The target was the DUF6869 domain-containing protein from Legionella.

Target sequence: MTWKPPDYMLTIYCPFHKILSMPNEYISLAEAYLEAFRRQQYDDSLAVRIDKLIAEPIAGVSLIEALLAQATNLAELAYIAAGPLEDFFIKNYEVLEEPFDKLLRTNSKMRQALTGVWISQNTKARIVLDKLLDKYHLNYGSL

Starting minibinder: MTAEERRELIARVKEFLADADRIDYFIPNMPPEKTDEFLDENRDAIADAGEHGGKHAVLYIFQMAKVAYALSR

This is the structural model for those sequences.
Amino acid sequence: MTWKPPDYMLTIYCPFHKILSMPNEYISLAEAYLEAFRRQQYDDSLAVRIDKLIAEPIAGVSLIEALLAQATNLAELAYIAAGPLEDFFIKNYEVLEEPFDKLLRTNSKMRQALTGVWISQNTKARIVLDKLLDKYHLNYGSL
Amino acid sequence: MTAEERRELIARVKEFLADADRIDYFIPNMPPEKTDEFLDENRDAIADAGEHGGKHAVLYIFQMAKVAYALSR
């Protein structure tokens, strides 16, 4: 029996772009990821690829930057915040490095998206998130 | 949805995801009034994705629910 997504999750536009090995891979992946969202199409192979890259503290920042550059509206920012950015933060909050700090400092979409990251109170990750939000005068959950 | 039904749904999602740390971060962090509303509105879709899709399909449903929440504000 084949899985069918709910009405708000449409399948099919498929393929994501053929992957090039280095900088173009992030740009092409970000384009495919947001294009699938715009068409309301779930693509499992894109989700798997995103998951692998956001696990890395440096590569994940580059992917998030590429995604933010592609975003054109609140829905797309929320999609990035609730998926790749939240996943990145949960996995990497103990090893945030200068590229993350620079992106947060210089990119207003990054700051906006960070307010869409939801993390349980009383966790180490939430303590780190709250410090970053306070630093930039941002409100938890305001996106 | 009753508290028991919510716990059962969350347990099924955790079992499916195998690495359930993310679901614990996501569901408990939703505003309480939206958590119950979300689970009530999406119970069948979440269960179906868990039974027939992959863990990323389940996470996609939560991701889309959060987008809907942001747009509804």

All structures and outcomes described here were predicted by computation, and none was measured.

In silico, Tyr60Met/Gln63Phe sharply lowered affinity relative to the starting design, the initial template. On binder helix 4, Tyr60 had rested against target Tyr42 and Tyr79, while Gln63 had hydrogen-bonded to target Tyr33 and the Tyr79 backbone. A phenylalanine side chain cannot make those bonds, and methionine lacks tyrosine's flat ring. Either loss could have mattered, but the variant could not be placed reliably on the target.

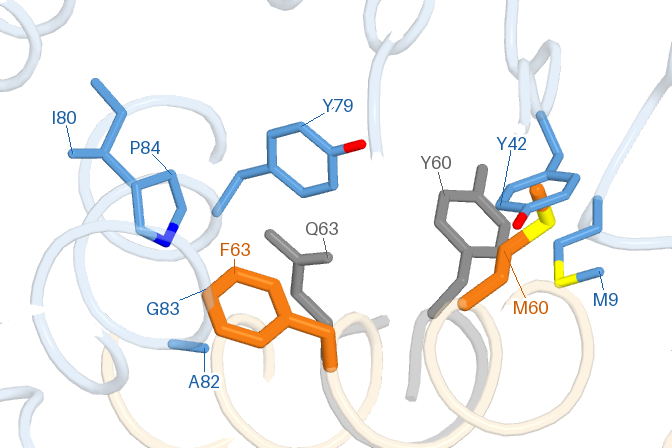
Gln63Phe and Tyr60Met laid onto the template's pose near target Tyr42 and Tyr79, with old side chains gray, new ones orange and target residues blue. In every panel, a dashed line is a polar contact in that particular model; the text follows the consensus of the predictions, so the two can differ.

Following Asn29His, the modelled complex was about as stable as before. Asn29, on binder helix 2, had touched target Trp118 and hydrogen-bonded to Ile119 and Ser120 in the same loop. Histidine kept only the Trp118 contact, suggesting that those bonds added little net benefit in this template, which was retained.

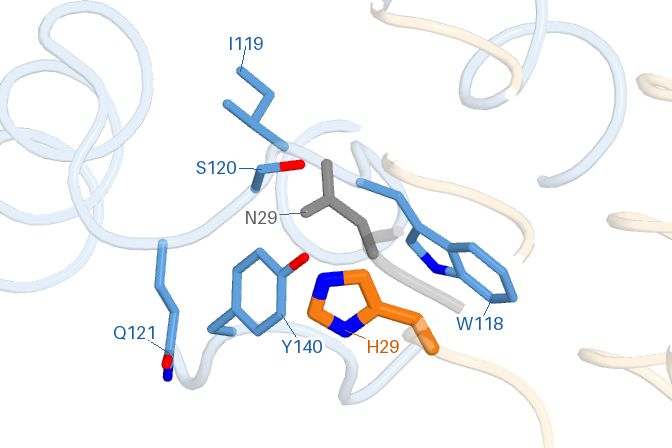
Asn29His beside target Trp118, Ile119 and Ser120.

The binder was changed by His56Asn, with no net effect on predicted binding. His56, on helix 4, had lain against target Ala47, Val48 and Asp51. The smaller asparagine reached only Ala47, while binder Arg22 gained a salt bridge to target Glu86. The histidine's wider contact seemed dispensable or was offset, and the mutation was not kept.

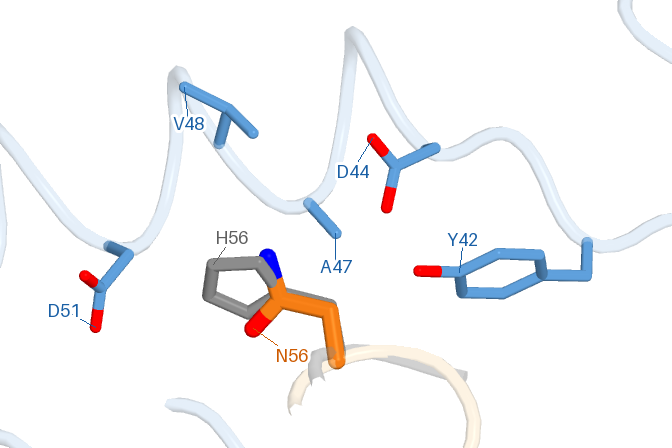
His56Asn near target Ala47, Val48 and Asp51.

Compared with the template, Tyr25Ala/His52Trp was predicted to bind better. Tyr25, on binder helix 2, had contacted target Ile90 and Thr123. Alanine instead sat against target Trp118 and Ile119, and its backbone hydrogen-bonded to Ser120. Binder Asn29 gave up some contact with target Ile119 and Ser120 and gained a hydrogen bond to Tyr140.

Removing the bulky ring may have let helix 2 settle more comfortably against the target loop. Binder position 52, on helix 3, had no persistent target contact with either side chain, but an indirect contribution could not be excluded. Both mutations entered the template.

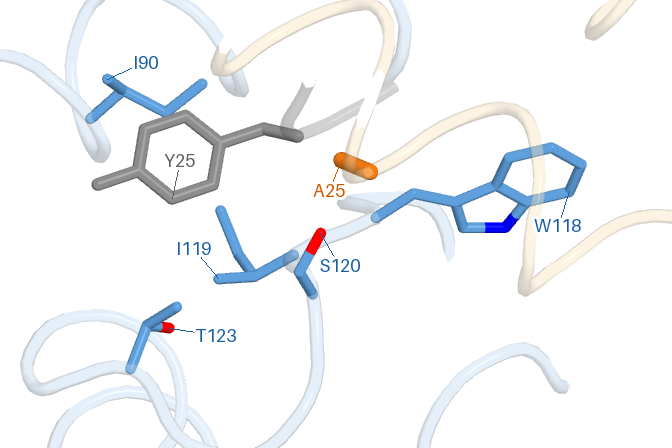
Tyr25Ala among target Ile90, Trp118, Ile119, Ser120 and Thr123.

The Val67Arg/Arg73Thr variant, built from this new template, was a far weaker binder in the predictions. Val67, on helix 4, had occupied a hydrophobic patch formed by target Phe37, Ala75, Ala78 and Tyr79. The binder's terminal Arg73 had hydrogen-bonded to the backbone of target Gly141 and Leu143. No dependable pose emerged, so burying a long, charged side chain and losing the terminal bonds both remained possible causes.

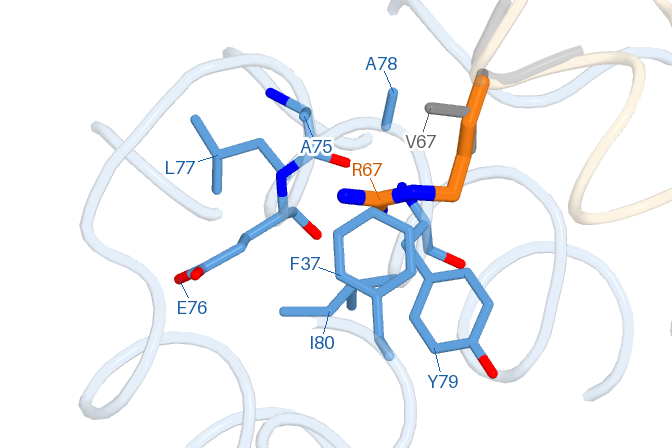
Val67Arg laid onto the template's pose near target Phe37, Ala75, Ala78 and Tyr79.

The Asp24Gly/Gln63Ser form was expected to grip the target much less tightly. On binder helix 2, position 24 lost its backbone hydrogen bond to target Ser120. Binder Ser63 still touched target Tyr79 but lost glutamine's hydrogen bonds and its contacts with Ala82 and Gly83. Serine was probably too short, and flexible glycine may have loosened its helix, though the effects could not be separated. A bond gained between binder Lys66 and the target Gly116 backbone did not compensate.

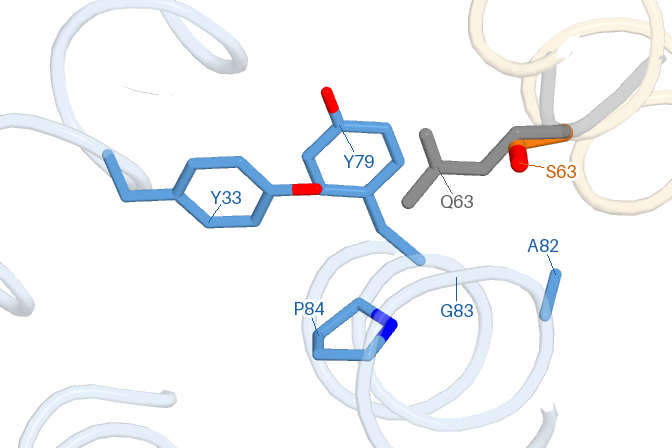
Gln63Ser near target Tyr33, Tyr79, Ala82 and Gly83.

In the calculations, Ala47Leu raised affinity for the target. Neither side chain at this position on binder helix 3 made lasting contact with the target, and the only interface change was that binder His56 stopped touching target Val48. The contacts therefore did not explain the gain, although leucine might have improved the binder's own packing. Leu47 was carried forward.

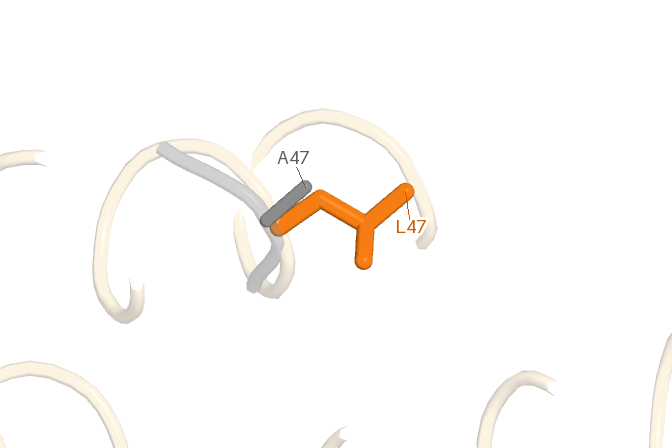
Ala47Leu, with no target residue close enough to be drawn.

After Asp21Lys, the computed stability of the complex was essentially unchanged. Asp21, on binder helix 2, had only grazed target Ser120, and lysine merely brushed Ile90 and Ser120, while binder Arg22 gained contact with target Glu86. Even a charge reversal apparently mattered little at this rim position. The template kept aspartate.

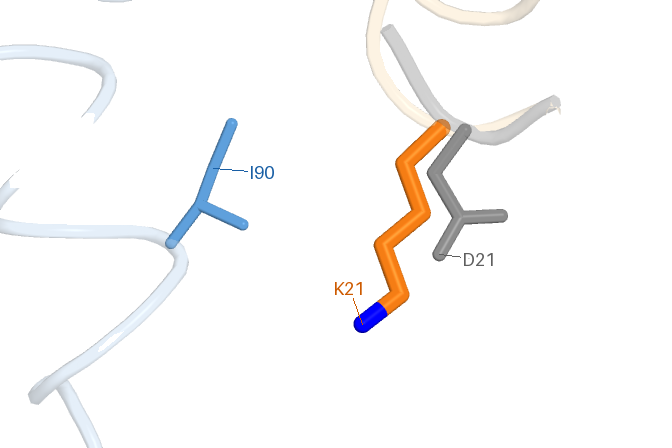
Asp21Lys near target Ile90.

Changing the binder by Asp24Gln likewise had no net effect on predicted binding. In this template, Asp24 on helix 2 made only glancing contact with target Ser120, and glutamine did the same. The negative charge appeared unnecessary, but removing it offered no advantage and the template stood.

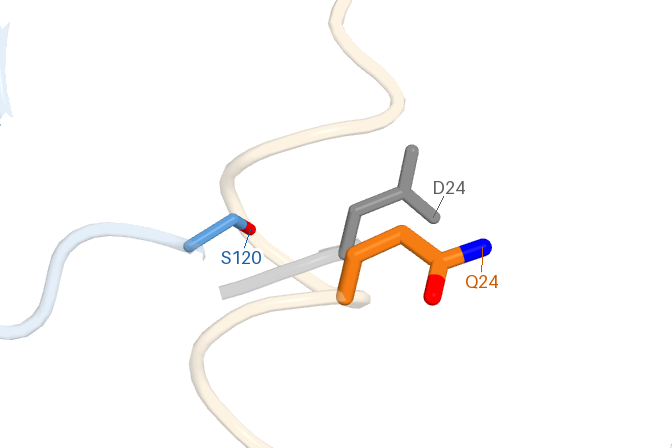
Asp24Gln beside target Ser120.

Set against the template, Asn29Leu came out worse in modelled binding. Leucine preserved the contacts from binder helix 2 to target Trp118 and Tyr140 but could not hydrogen-bond to the tyrosine, which plausibly explained the loss. Histidine had been tolerated here, but it is polar and was tried before the template acquired the Tyr140 bond.

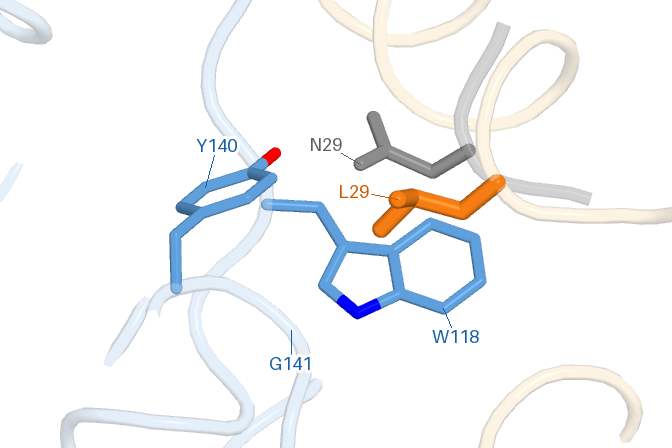
Asn29Leu near target Trp118 and Tyr140.

The Glu37Arg variant, made from the same template, was predicted to be neither stronger nor weaker. This position on binder helix 3 did not steadily engage the target before or after the mutation, so the reversed charge presumably had no partner there to attract or repel. It was not adopted.

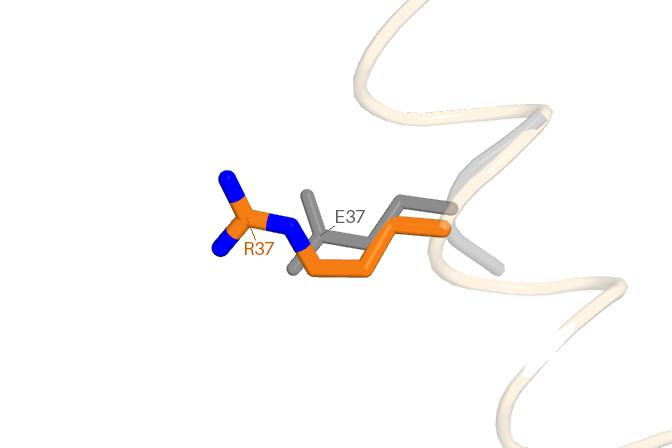
Glu37Arg, with no target residue near enough to appear.

The Ala25Phe/Lys66Met form held the target far less tightly in the model. Lys66, on binder helix 4, had lain against target Ala82 and Trp118 and formed a salt bridge with Glu86. Methionine kept that packing and also reached target Gly116 and Leu143, but lost the bridge. On helix 2, Phe25 touched target Ile90 and Ile119, giving up alanine's Trp118 contact and backbone bond to Ser120.

Among other shifts, binder Asn29 lost its packing against target Tyr140 and bonded to the Ile119 backbone. The lost charge, the restored bulk at position 25, or both could have been responsible. New contacts evidently did not guarantee a better outcome.

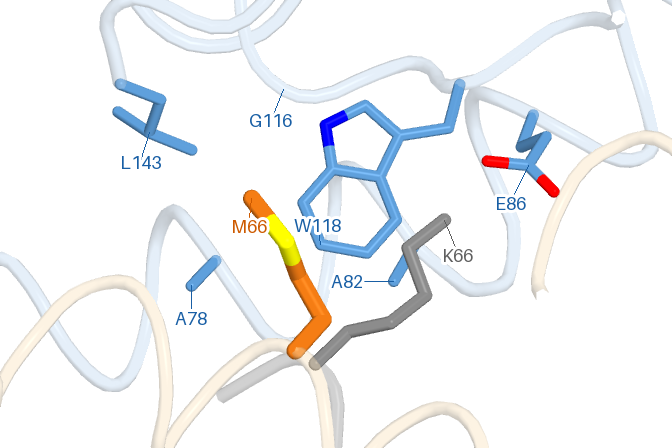
Lys66Met among target Ala82, Glu86, Gly116, Trp118 and Leu143.

In silico, Asn29Arg greatly lowered affinity. Arginine left asparagine's partners, target Trp118 and Tyr140, and contacted Gln121 instead. The disturbance spread along binder helix 2: Ala25 and Phe26 lost contact with target Trp118, and Arg22 lost a salt bridge to target Glu86. The long, charged side chain probably could not fit where asparagine, histidine and leucine had all stayed against Trp118.

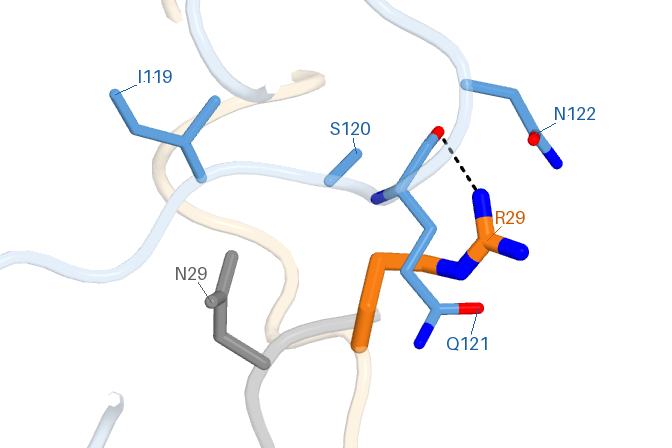
Asn29Arg near target Ser120 and Gln121, with the old binder laid onto the new pose.

Following Lys66Ser, the predicted complex was far less stable. Serine on binder helix 4 still touched target Trp118, but the Ala82 contact and Glu86 salt bridge disappeared, and the binder adopted a different pose. This single mutation isolated the importance of Lys66. Lysine likely suited the site because it offered both a long hydrocarbon stem for packing and a positive tip for the glutamate.

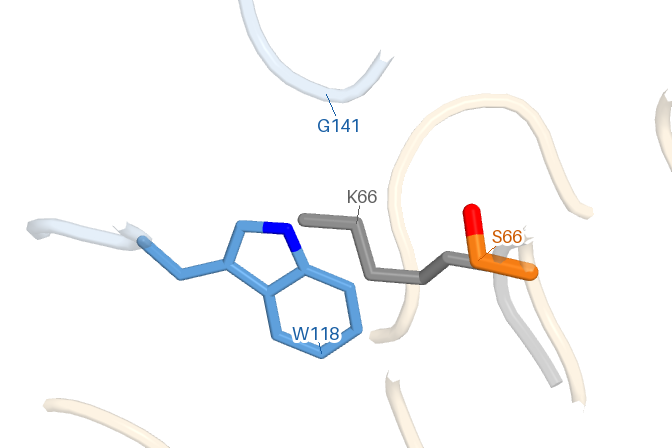
Lys66Ser near target Trp118 and Gly141, with the old binder laid onto the new pose.

The binder was changed by Pro28Glu, and predicted binding was enhanced. Pro28, on helix 2, had made no sustained target contact. Glutamate lay against target Ser120 and hydrogen-bonded both to it and to the Gln121 backbone, although binder Ala25 lost its backbone bond to Ser120. A carboxylate is well suited to accepting bonds from hydroxyl and backbone NH groups, and replacing proline may also have eased the helix. Glu28 joined the template.

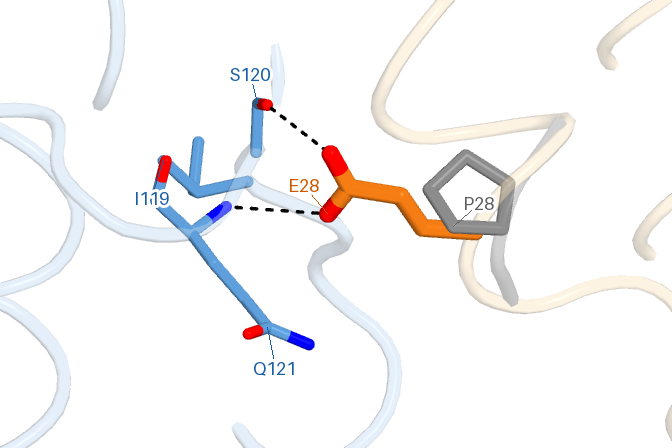
Pro28Glu beside target Ile119, Ser120 and Gln121.

Built from that template, the Leu71Val variant was computed to bind about equally well. Leu71, near the end of binder helix 4, had touched target Leu74 and Ala75, whereas the shorter valine reached only Ala75. The Leu74 contact thus seemed to contribute little, and leucine stayed in the template.

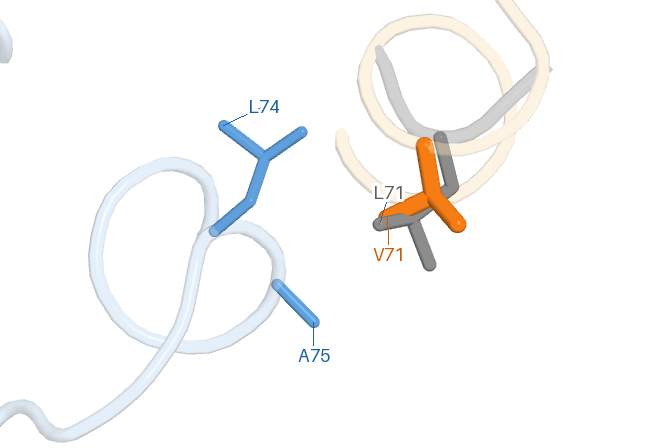
Leu71Val beside target Leu74 and Ala75.

The Ala70Met form was expected to grip about as tightly as the template. Ala70, on binder helix 4, had only skimmed target Leu74, Ala78 and Leu143. Methionine settled against target Gly116 and Leu143, and binder Lys66 gained a bond to the Gly116 backbone, but binder Val67 lost contact with target Ala75. These changes may have cancelled out, and the mutation was left behind.

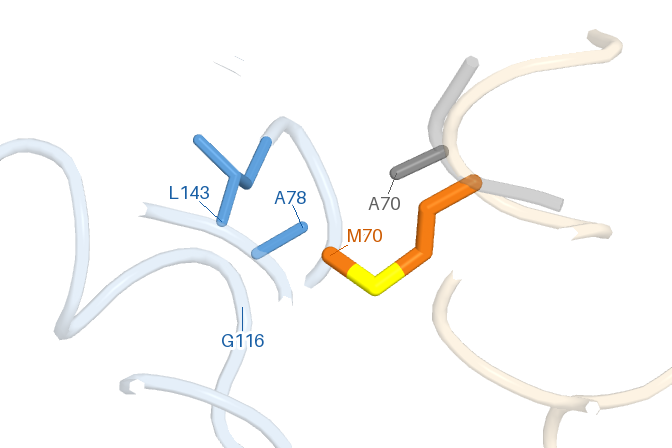
Ala70Met near target Ala78, Gly116 and Leu143.

The best design overall carried Tyr25Ala/Pro28Glu/Ala47Leu/His52Trp. It was predicted to bind far better than the starting design, with a confidently modelled interface.

Final sequence: MTAEERRELIARVKEFLADADRIDAFIENMPPEKTDEFLDENRDAILDAGEWGGKHAVLYIFQMAKVAYALSR

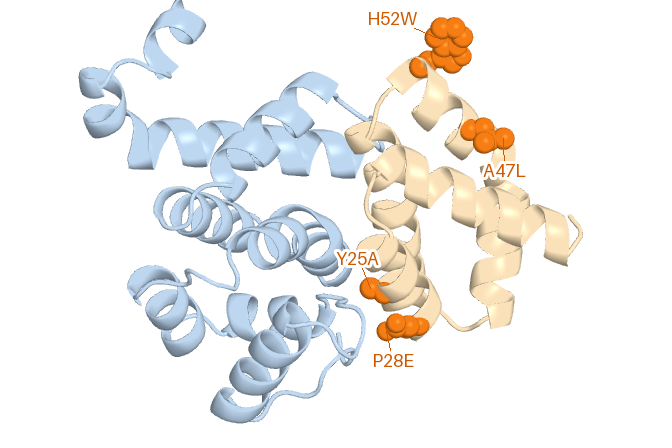
The whole final complex, with the target pale blue, the binder pale orange and the side chains that differ from the start shown as orange spheres.

Against this target, the predictions favored a binder anchored by helix 4. The clearest requirement there was a long, positive side chain, Lys66, reaching target Glu86 beside Trp118. The best design also kept hydrophobic Tyr60, Met64 and Val67 around target Tyr79, Gln63 bonding to target Tyr33 and the Tyr79 backbone, and Arg73 holding the target's terminal backbone. Support for these was less direct, since Met64 was never varied and the others changed only in pairs.

On helix 2, the predictions favored small Ala25 against target Trp118, a hydrogen-bond acceptor such as Glu28 facing target Ser120 and Gln121, and compact, polar Asn29 toward target Tyr140. Away from the interface, binder Leu47 helped, while Trp52 was assessed only together with Ala25. Binder positions 21, 24, 37, 56, 70 and 71 tolerated the single mutations tried. The changes to avoid were leucine or arginine at 29, serine at 66, and the paired mutations that removed the hydrogen bonds of Gln63, put a charge at 67, or combined a bulky 25 with an uncharged 66.